# Fitting a minibinder to a mixed surface on ribonuclease VapC

How does a small helical protein cover an oily patch that is edged with charges? Nonpolar side chains gain from being buried, while charged and hydrogen-bonding groups need partners to replace the water they lose. The target here, ribonuclease VapC from Alphaproteobacteria, poses this problem with leucines, a methionine and aromatic rings set among arginines and glutamates. All structures and binding effects below come from computation, and none has been measured.

Target sequence: MIAIDTNIVVRLLTRDEAQWARAHALVRDNEVFVASTVVLEADWVLRSVHRYARQEIVRALEMFSRLPRVRFQEPERVAAALQMAGEGVDLADALHLAAADGCEALVTFDRRFARLAAGARPPVREP

Starting binder, 65 residues: MKRLERLIKKLEKELEEEKEKNGGKNTPKMEKIHLSIFFLEMLKMQGKSDEEILEKYKKYIKENQ

The binder lays its second helix across the site, with further contacts from its third helix and a loop. Each candidate adds mutations to the parent, meaning the best design so far, and is compared with it. Mutations are always in the binder.

## N26H/K56R

What follows from N26H in the loop and K56R in helix 3? The candidate scores below the parent, which stays. The histidine rests on target P68 as asparagine does, and the arginine keeps lysine's salt bridge to target E17. With the same partners on both sides, the contacts leave the decline unexplained.

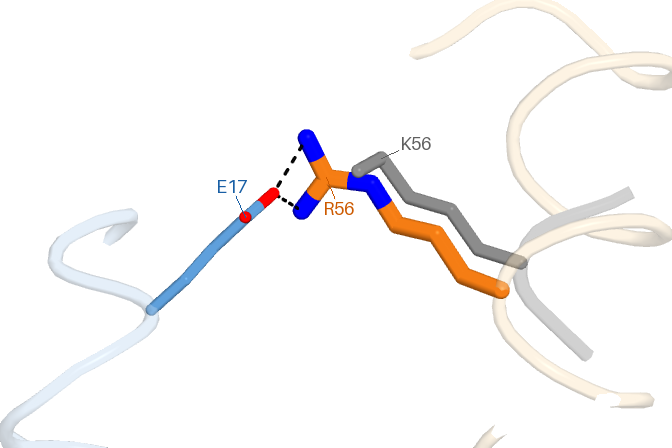
K56R is shown beside target E17, with the old side chain gray, the new one orange and target residues blue, as in all the close-ups. Each close-up shows one of several predicted models, with close polar atoms joined by dashes; the text goes by what most predictions agree on, which may be fewer bonds.

## F39Y/E41A

How does helix 2 take F39Y/E41A? The pair is predicted to be tolerated, with no real gain, so the parent remains. Tyrosine keeps the ring contact with target W20 and adds packing and a hydrogen bond to target R15. Alanine still touches target M63 but gives up the salt bridge to target R59. A gain and a loss may be cancelling.

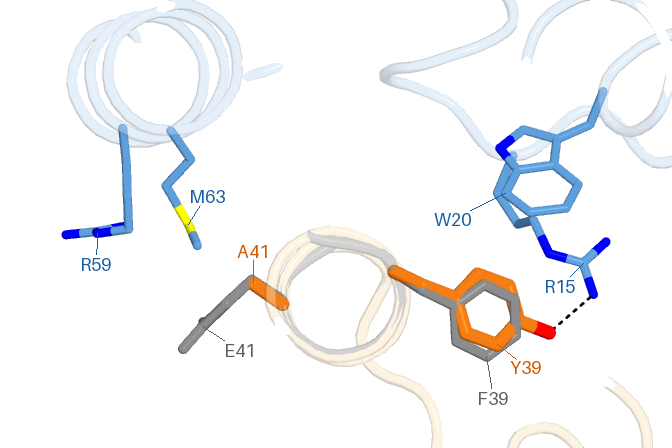
F39Y/E41A is shown with target R15, W20, R59 and M63.

## H34E/E41D

Where does H34E/E41D, also in helix 2, leave the design? The modelled interaction gets weaker, and the pair is dropped. Glutamate at 34 still lies against target P68, a ring with nothing to offer a charge. Aspartate at 41, one carbon shorter than glutamate, loses the bridge to target R59. This time no new polar bond offsets that loss, which may matter.

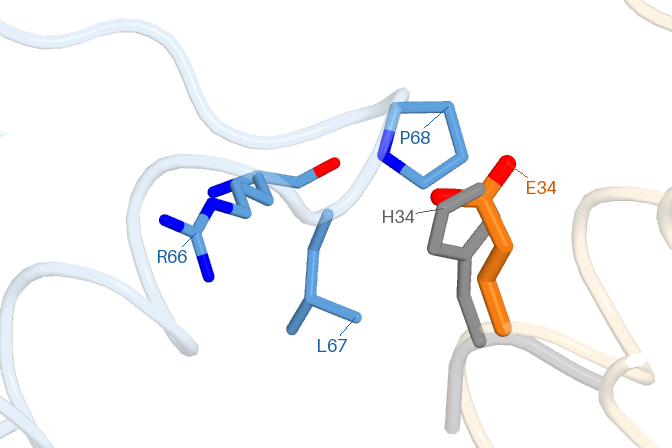
H34E is shown with target R66, L67 and P68.

## H34Y/F39L/M45A

What comes of three helix 2 mutations, H34Y/F39L/M45A? The result is a far poorer predicted binder, with no reliable docking arrangement, and it is discarded. In the parent these positions cover target P68, target W20 and the target's Y52/E56/A60 patch, respectively. Two smaller side chains plausibly remove too much packing, though the blame cannot be divided.

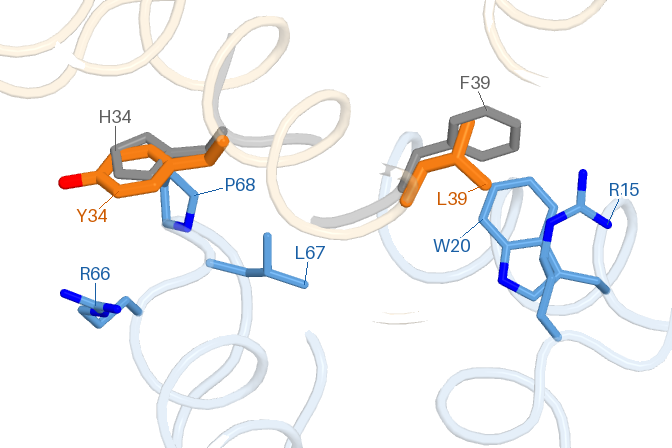
H34Y/F39L is shown with target R15, W20, R66, L67 and P68.

## Q46N/N64F

How does the binder fare with Q46N in helix 2 and N64F in helix 3? The modelled interaction gets stronger, and this becomes the parent. Glutamine hydrogen-bonds to the backbone of target T14, whereas the shorter asparagine bonds to both the target's L13 backbone and its Y52. The new phenylalanine covers target W20 and A21 while its backbone bonds to target R28. Either the extra bond or the added burial could be responsible.

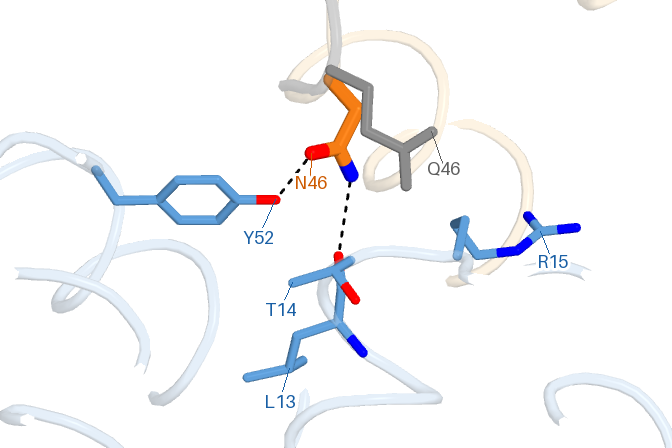
Q46N is shown with target L13, T14, R15 and Y52.

## E31D/F38P/F64E

What is the effect of E31D/F38P in helix 2 with F64E in helix 3? The set is predicted to be severely damaging and is rejected, since no convincing complex emerges. The parent's F38 sits among target L13, M63, F64 and L67, and proline both removes that ring and tends to break helices. The binder also swaps its ring at 64 for a charge. These seem likelier causes than shortening the acid beside target P68 and R69.

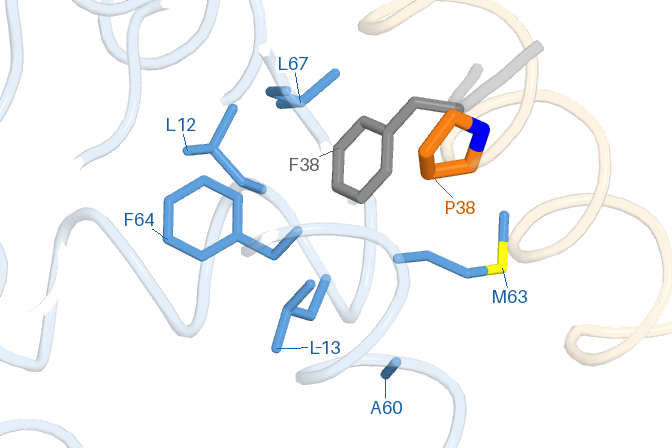
F38P, laid onto the parent's pose, is shown with target L12, L13, A60, M63, F64 and L67.

## M42F/K56E

What happens with M42F in helix 2 and K56E in helix 3? This candidate scores far below the parent, lacks a dependable binding position and is set aside. The binder's flexible M42 fits among target L13, A60 and M63, where a rigid ring may not. K56E turns an attraction to target E17 into a likely repulsion. Either could suffice.

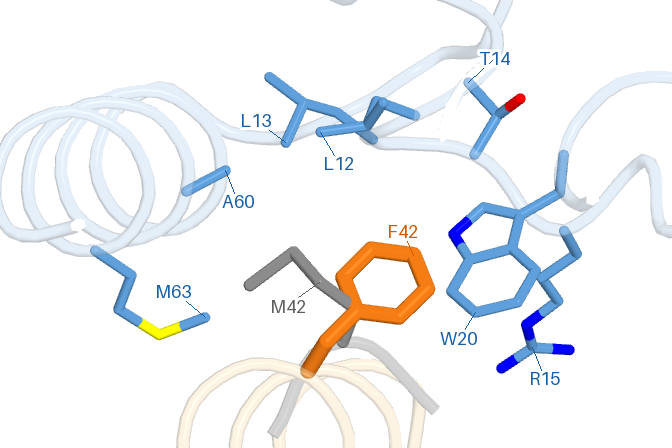
M42F is shown with target L12, L13, T14, R15, W20, A60 and M63.

## N46L/Y60F

Both N46L and Y60F replace a polar side chain with a nonpolar one, so how do they do? The modelled interaction gets much weaker, and the parent stands. Leucine cannot make asparagine's bonds to target L13 and Y52 and only grazes them. Phenylalanine at 60 loses tyrosine's bond to target H24 and its packing on target W20. The salt bridge to target E17 goes too, suggesting a wider loosening.

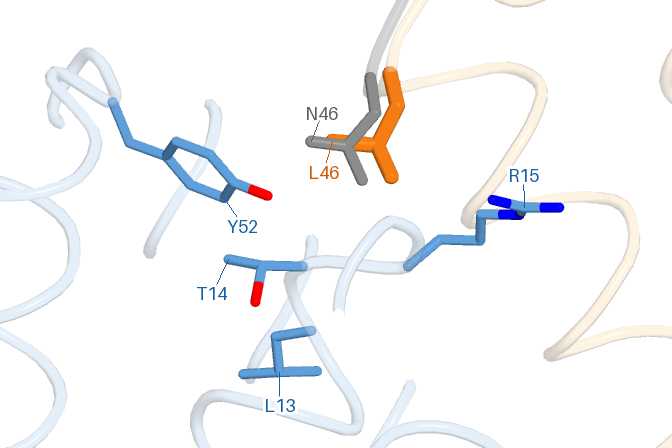
N46L is shown with target L13, T14, R15 and Y52.

## L35T/F39L/M42Y

What does L35T/F39L/M42Y do along helix 2? It is far inferior by the score, gives no trustworthy pose and is not kept. Threonine offers less nonpolar surface than the leucine lying on target H24, R28 and L67, and position 39 loses its ring against target W20. A second aromatic at 42 accompanies a second collapse, hinting at limited room by target L13 and A60.

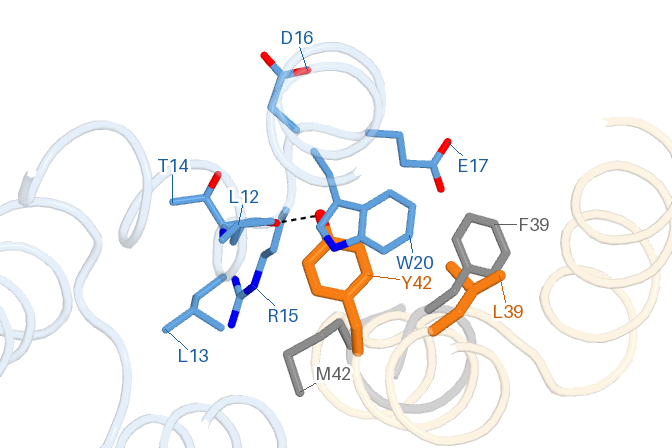
M42Y/F39L is shown with target L12, L13, T14, R15, D16, E17 and W20.

## I37L/F39D

How does I37L/F39D in the same helix compare? It is a better predicted binder and takes over as parent. Position 37 only brushes target M63 with either side chain. Aspartate at 39 still touches target W20 and adds a salt bridge to target R15, although binder F64 slips off target W20 and A21. The charge pair is the likelier benefit, but it is not tested alone.

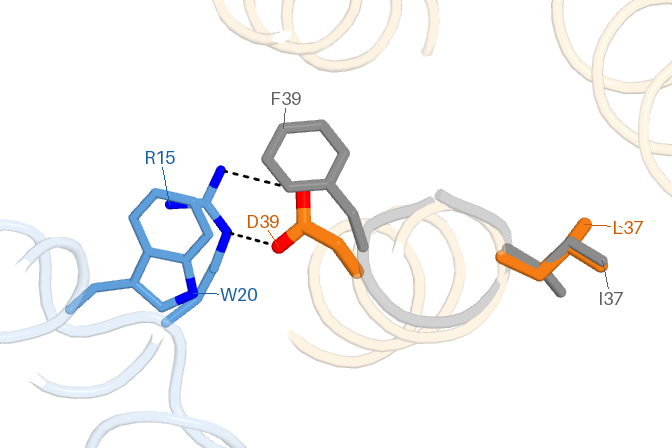
F39D/I37L is shown with target R15 and W20.

## N26L/M45I/K48Y

What results from M45I in helix 2 with the loop mutations N26L/K48Y? The combination is predicted to be advantageous, and all three carry forward. Leucine gives target P68 a nonpolar neighbour in place of an amide. Isoleucine keeps methionine's contacts with target E56, R59 and A60 and adds target Y52. Position 48 has no lasting target contact before or after. Binder F64 also returns to target W20 and A21, so improved packing is a reasonable explanation.

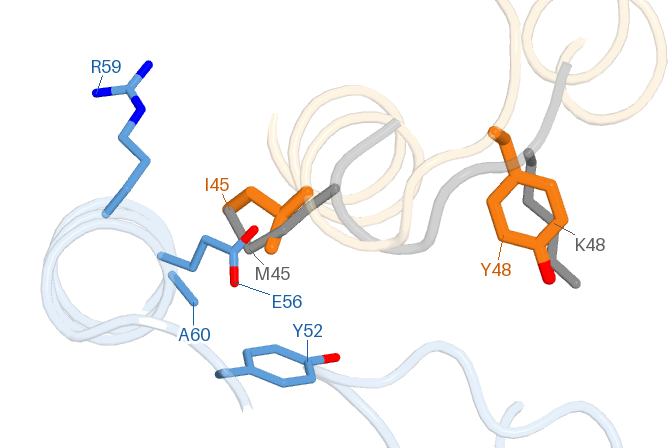
M45I/K48Y is shown with target Y52, E56, R59 and A60.

## F38M/F64I

What if two binder rings become non-aromatic, as in F38M/F64I? The candidate is inferior by the score, so both rings stay. Methionine keeps target M63, F64 and L67 but trades target L13 for L12. Isoleucine at 64 makes no persistent contact, giving up target W20, A21 and R28. Being hydrophobic is apparently not enough there without the ring's reach.

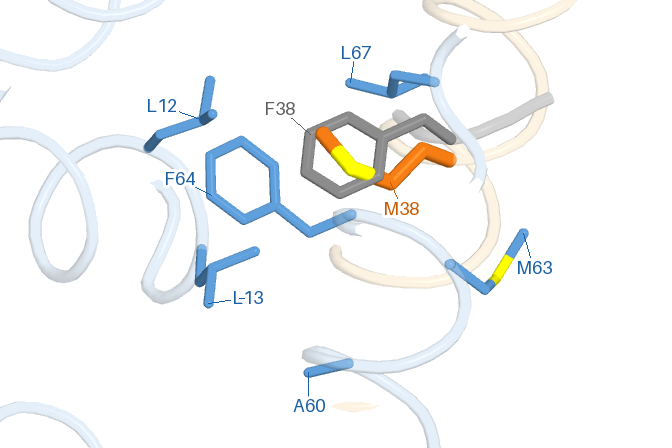
F38M is shown with target L12, L13, A60, M63, F64 and L67.

## H34L/N46M/F64N

How does H34L/N46M/F64N turn out? It scores well below the parent, a large drop, and is abandoned. Leucine at 34 still meets target P68. Methionine at 46 touches target T14 and Y52 but forms neither of asparagine's hydrogen bonds. Asparagine at 64 bonds to target R28 while uncovering target W20 and A21, and binder D39 loses its bridge to target R15. As with N46L, nonpolar contact at 46 seems a poor substitute for bonding.

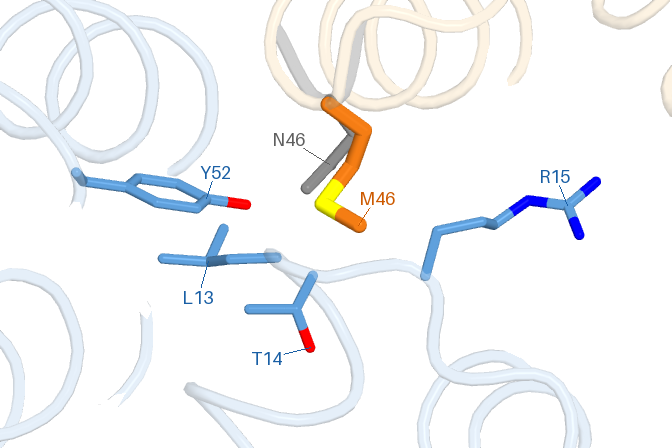
N46M is shown with target L13, T14, R15 and Y52.

## L35F/L37E/K56R

What does L35F/L37E/K56R bring? The modelled interaction gets weaker, leaving the parent in place. The ring at 35 keeps target L67 but moves from target R28 to W20 and H24, while binder F64 loses target A21 and R28. The two rings may be competing for space. Position 37 remains marginal, and arginine at 56 again preserves the bridge to target E17.

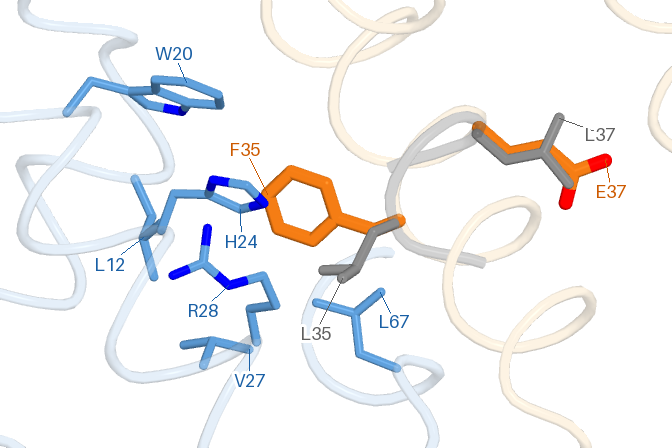
L35F/L37E is shown with target L12, W20, H24, V27, R28 and L67.

## L35N/D39F

What happens when L35N accompanies D39F, a return to the starting ring? The pair makes a poorer predicted binder and is not adopted. Asparagine touches target H24 but lets go of target R28 and L67. Phenylalanine packs against target W20 at the cost of the bridge to target R15. This fits a preference for leucine at 35 and an acid at 39, without separating the two.

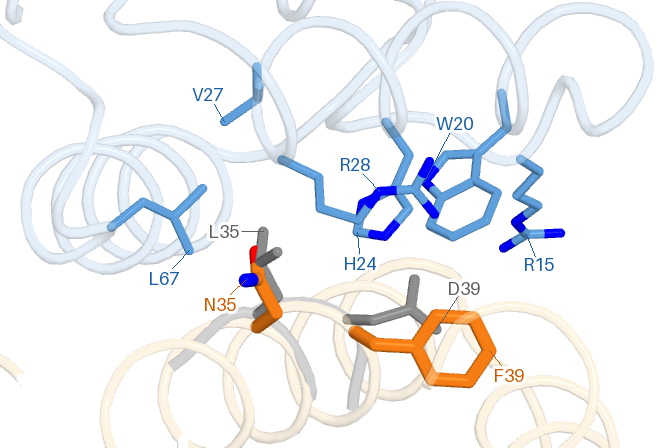
L35N/D39F is shown with target R15, W20, H24, V27, R28 and L67.

## H34I/I45K

How is H34I/I45K received? It is predicted to be heavily damaging, and the parent is retained. Isoleucine at 34 maintains the contact with target P68. Lysine at 45 leaves target Y52 and A60 and merely skims target E56 and R59, forming no salt bridge. That patch appears to reward nonpolar packing despite its charged residues.

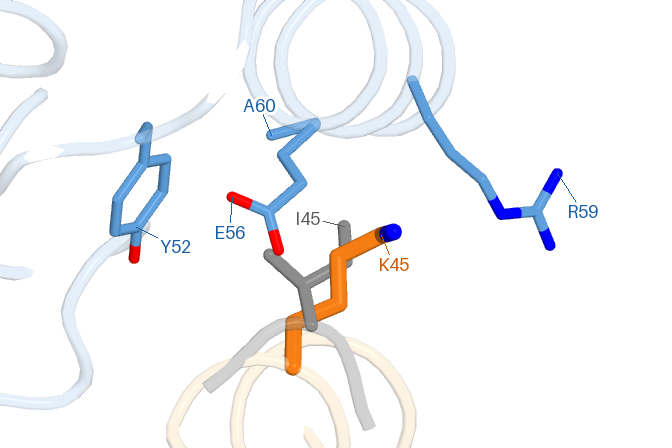
I45K is shown with target Y52, E56, R59 and A60.

## E31A/F38L

What do two smaller helix 2 side chains, E31A/F38L, produce? A much poorer predicted binder results, and neither is kept. Alanine removes the salt bridge that the parent's E31 makes with target R69. Leucine at 38 meets the same four target residues as phenylalanine but may fill the space less fully. Binder M42 also loses target M63, and binder I45 loses target A60.

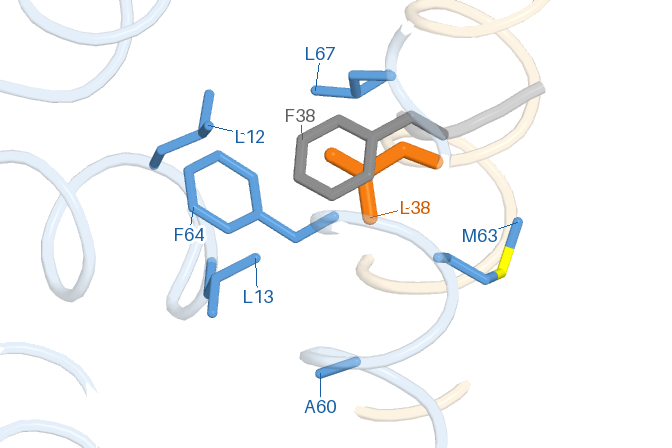
F38L is shown with target L12, L13, A60, M63, F64 and L67.

## L26F/F38Y

Where does L26F/F38Y stand? It falls far below the parent by the score and is rejected. The ring at 26 still lies on target P68. Tyrosine at 38 loses target L13, perhaps because its hydroxyl is unwelcome in that oily cluster. Binder D39 also parts from target R15, and binder F64 from target W20 and A21.

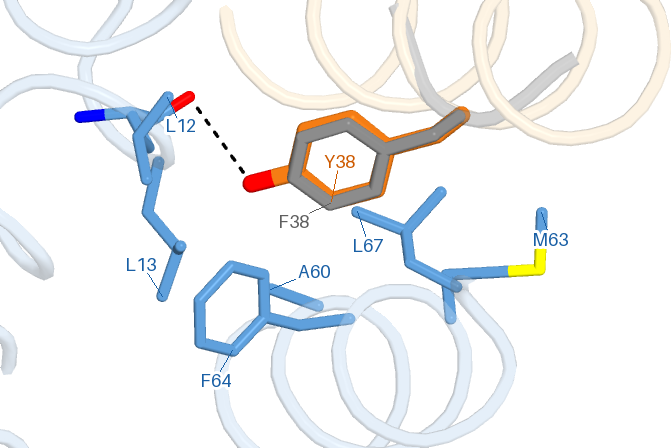
F38Y is shown with target L12, L13, A60, M63, F64 and L67.

## E31D/Y57H

What about E31D in helix 2 with Y57H in helix 3? This candidate is superior by the score and replaces the parent. Aspartate loses the bridge to target R69 and hardly reaches it, and position 57 has no stable target contact either way. Target H24 gains a bond to the backbone of binder F64 and loses one to binder Y60. These contacts do not explain the gain, but they suggest that the bridge is dispensable and that F38L matters more to the E31A/F38L decline.

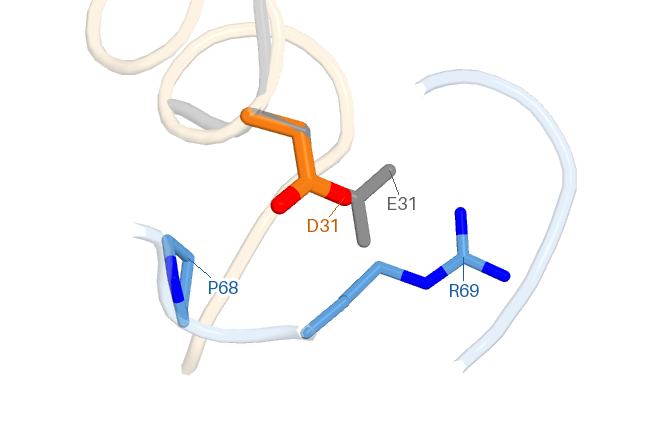
E31D is shown with target P68 and R69.

## What the target wants from a binder

That last candidate is the best overall. It is a far better predicted binder than the start, with a confidently modelled interface, and carries N26L/E31D/I37L/F39D/M45I/Q46N/K48Y/Y57H/N64F.

Final binder: MKRLERLIKKLEKELEEEKEKNGGKLTPKMDKIHLSLFDLEMLKINGYSDEEILEKHKKYIKEFQ

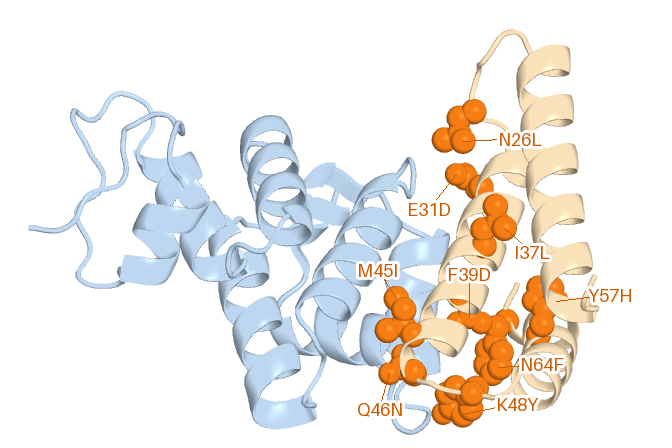
The final complex is shown with the target pale blue, the binder pale orange and side chains that differ from the start as orange spheres.

Because mutations always come in groups, each preference is an inference. The predictions favor a nonpolar ridge along binder helix 2: leucine at 35 on target R28 and L67, phenylalanine at 38 among target L13, M63, F64 and L67, flexible methionine at 42, and isoleucine at 45 over target Y52 and A60. On helix 3 they favor aromatic rings, with binder Y60 and F64 covering target W20, A21 and H24. Binder L26 and H34 flank target P68.

Around this core, they favor polar groups with definite partners. Binder N46 bonds to the target's L13 backbone and Y52, while binder D39, E41 and K56 pair with target R15, R59 and E17, respectively. The R59 pair looks negotiable, and binder positions 31, 37, 48 and 57 add little direct contact.

The predictions argue against replacing the binder's F38, putting a ring at 42, losing the ring at 64, or placing a polar residue at 35, lysine at 45, a nonpolar residue at 46 or an acid at 56.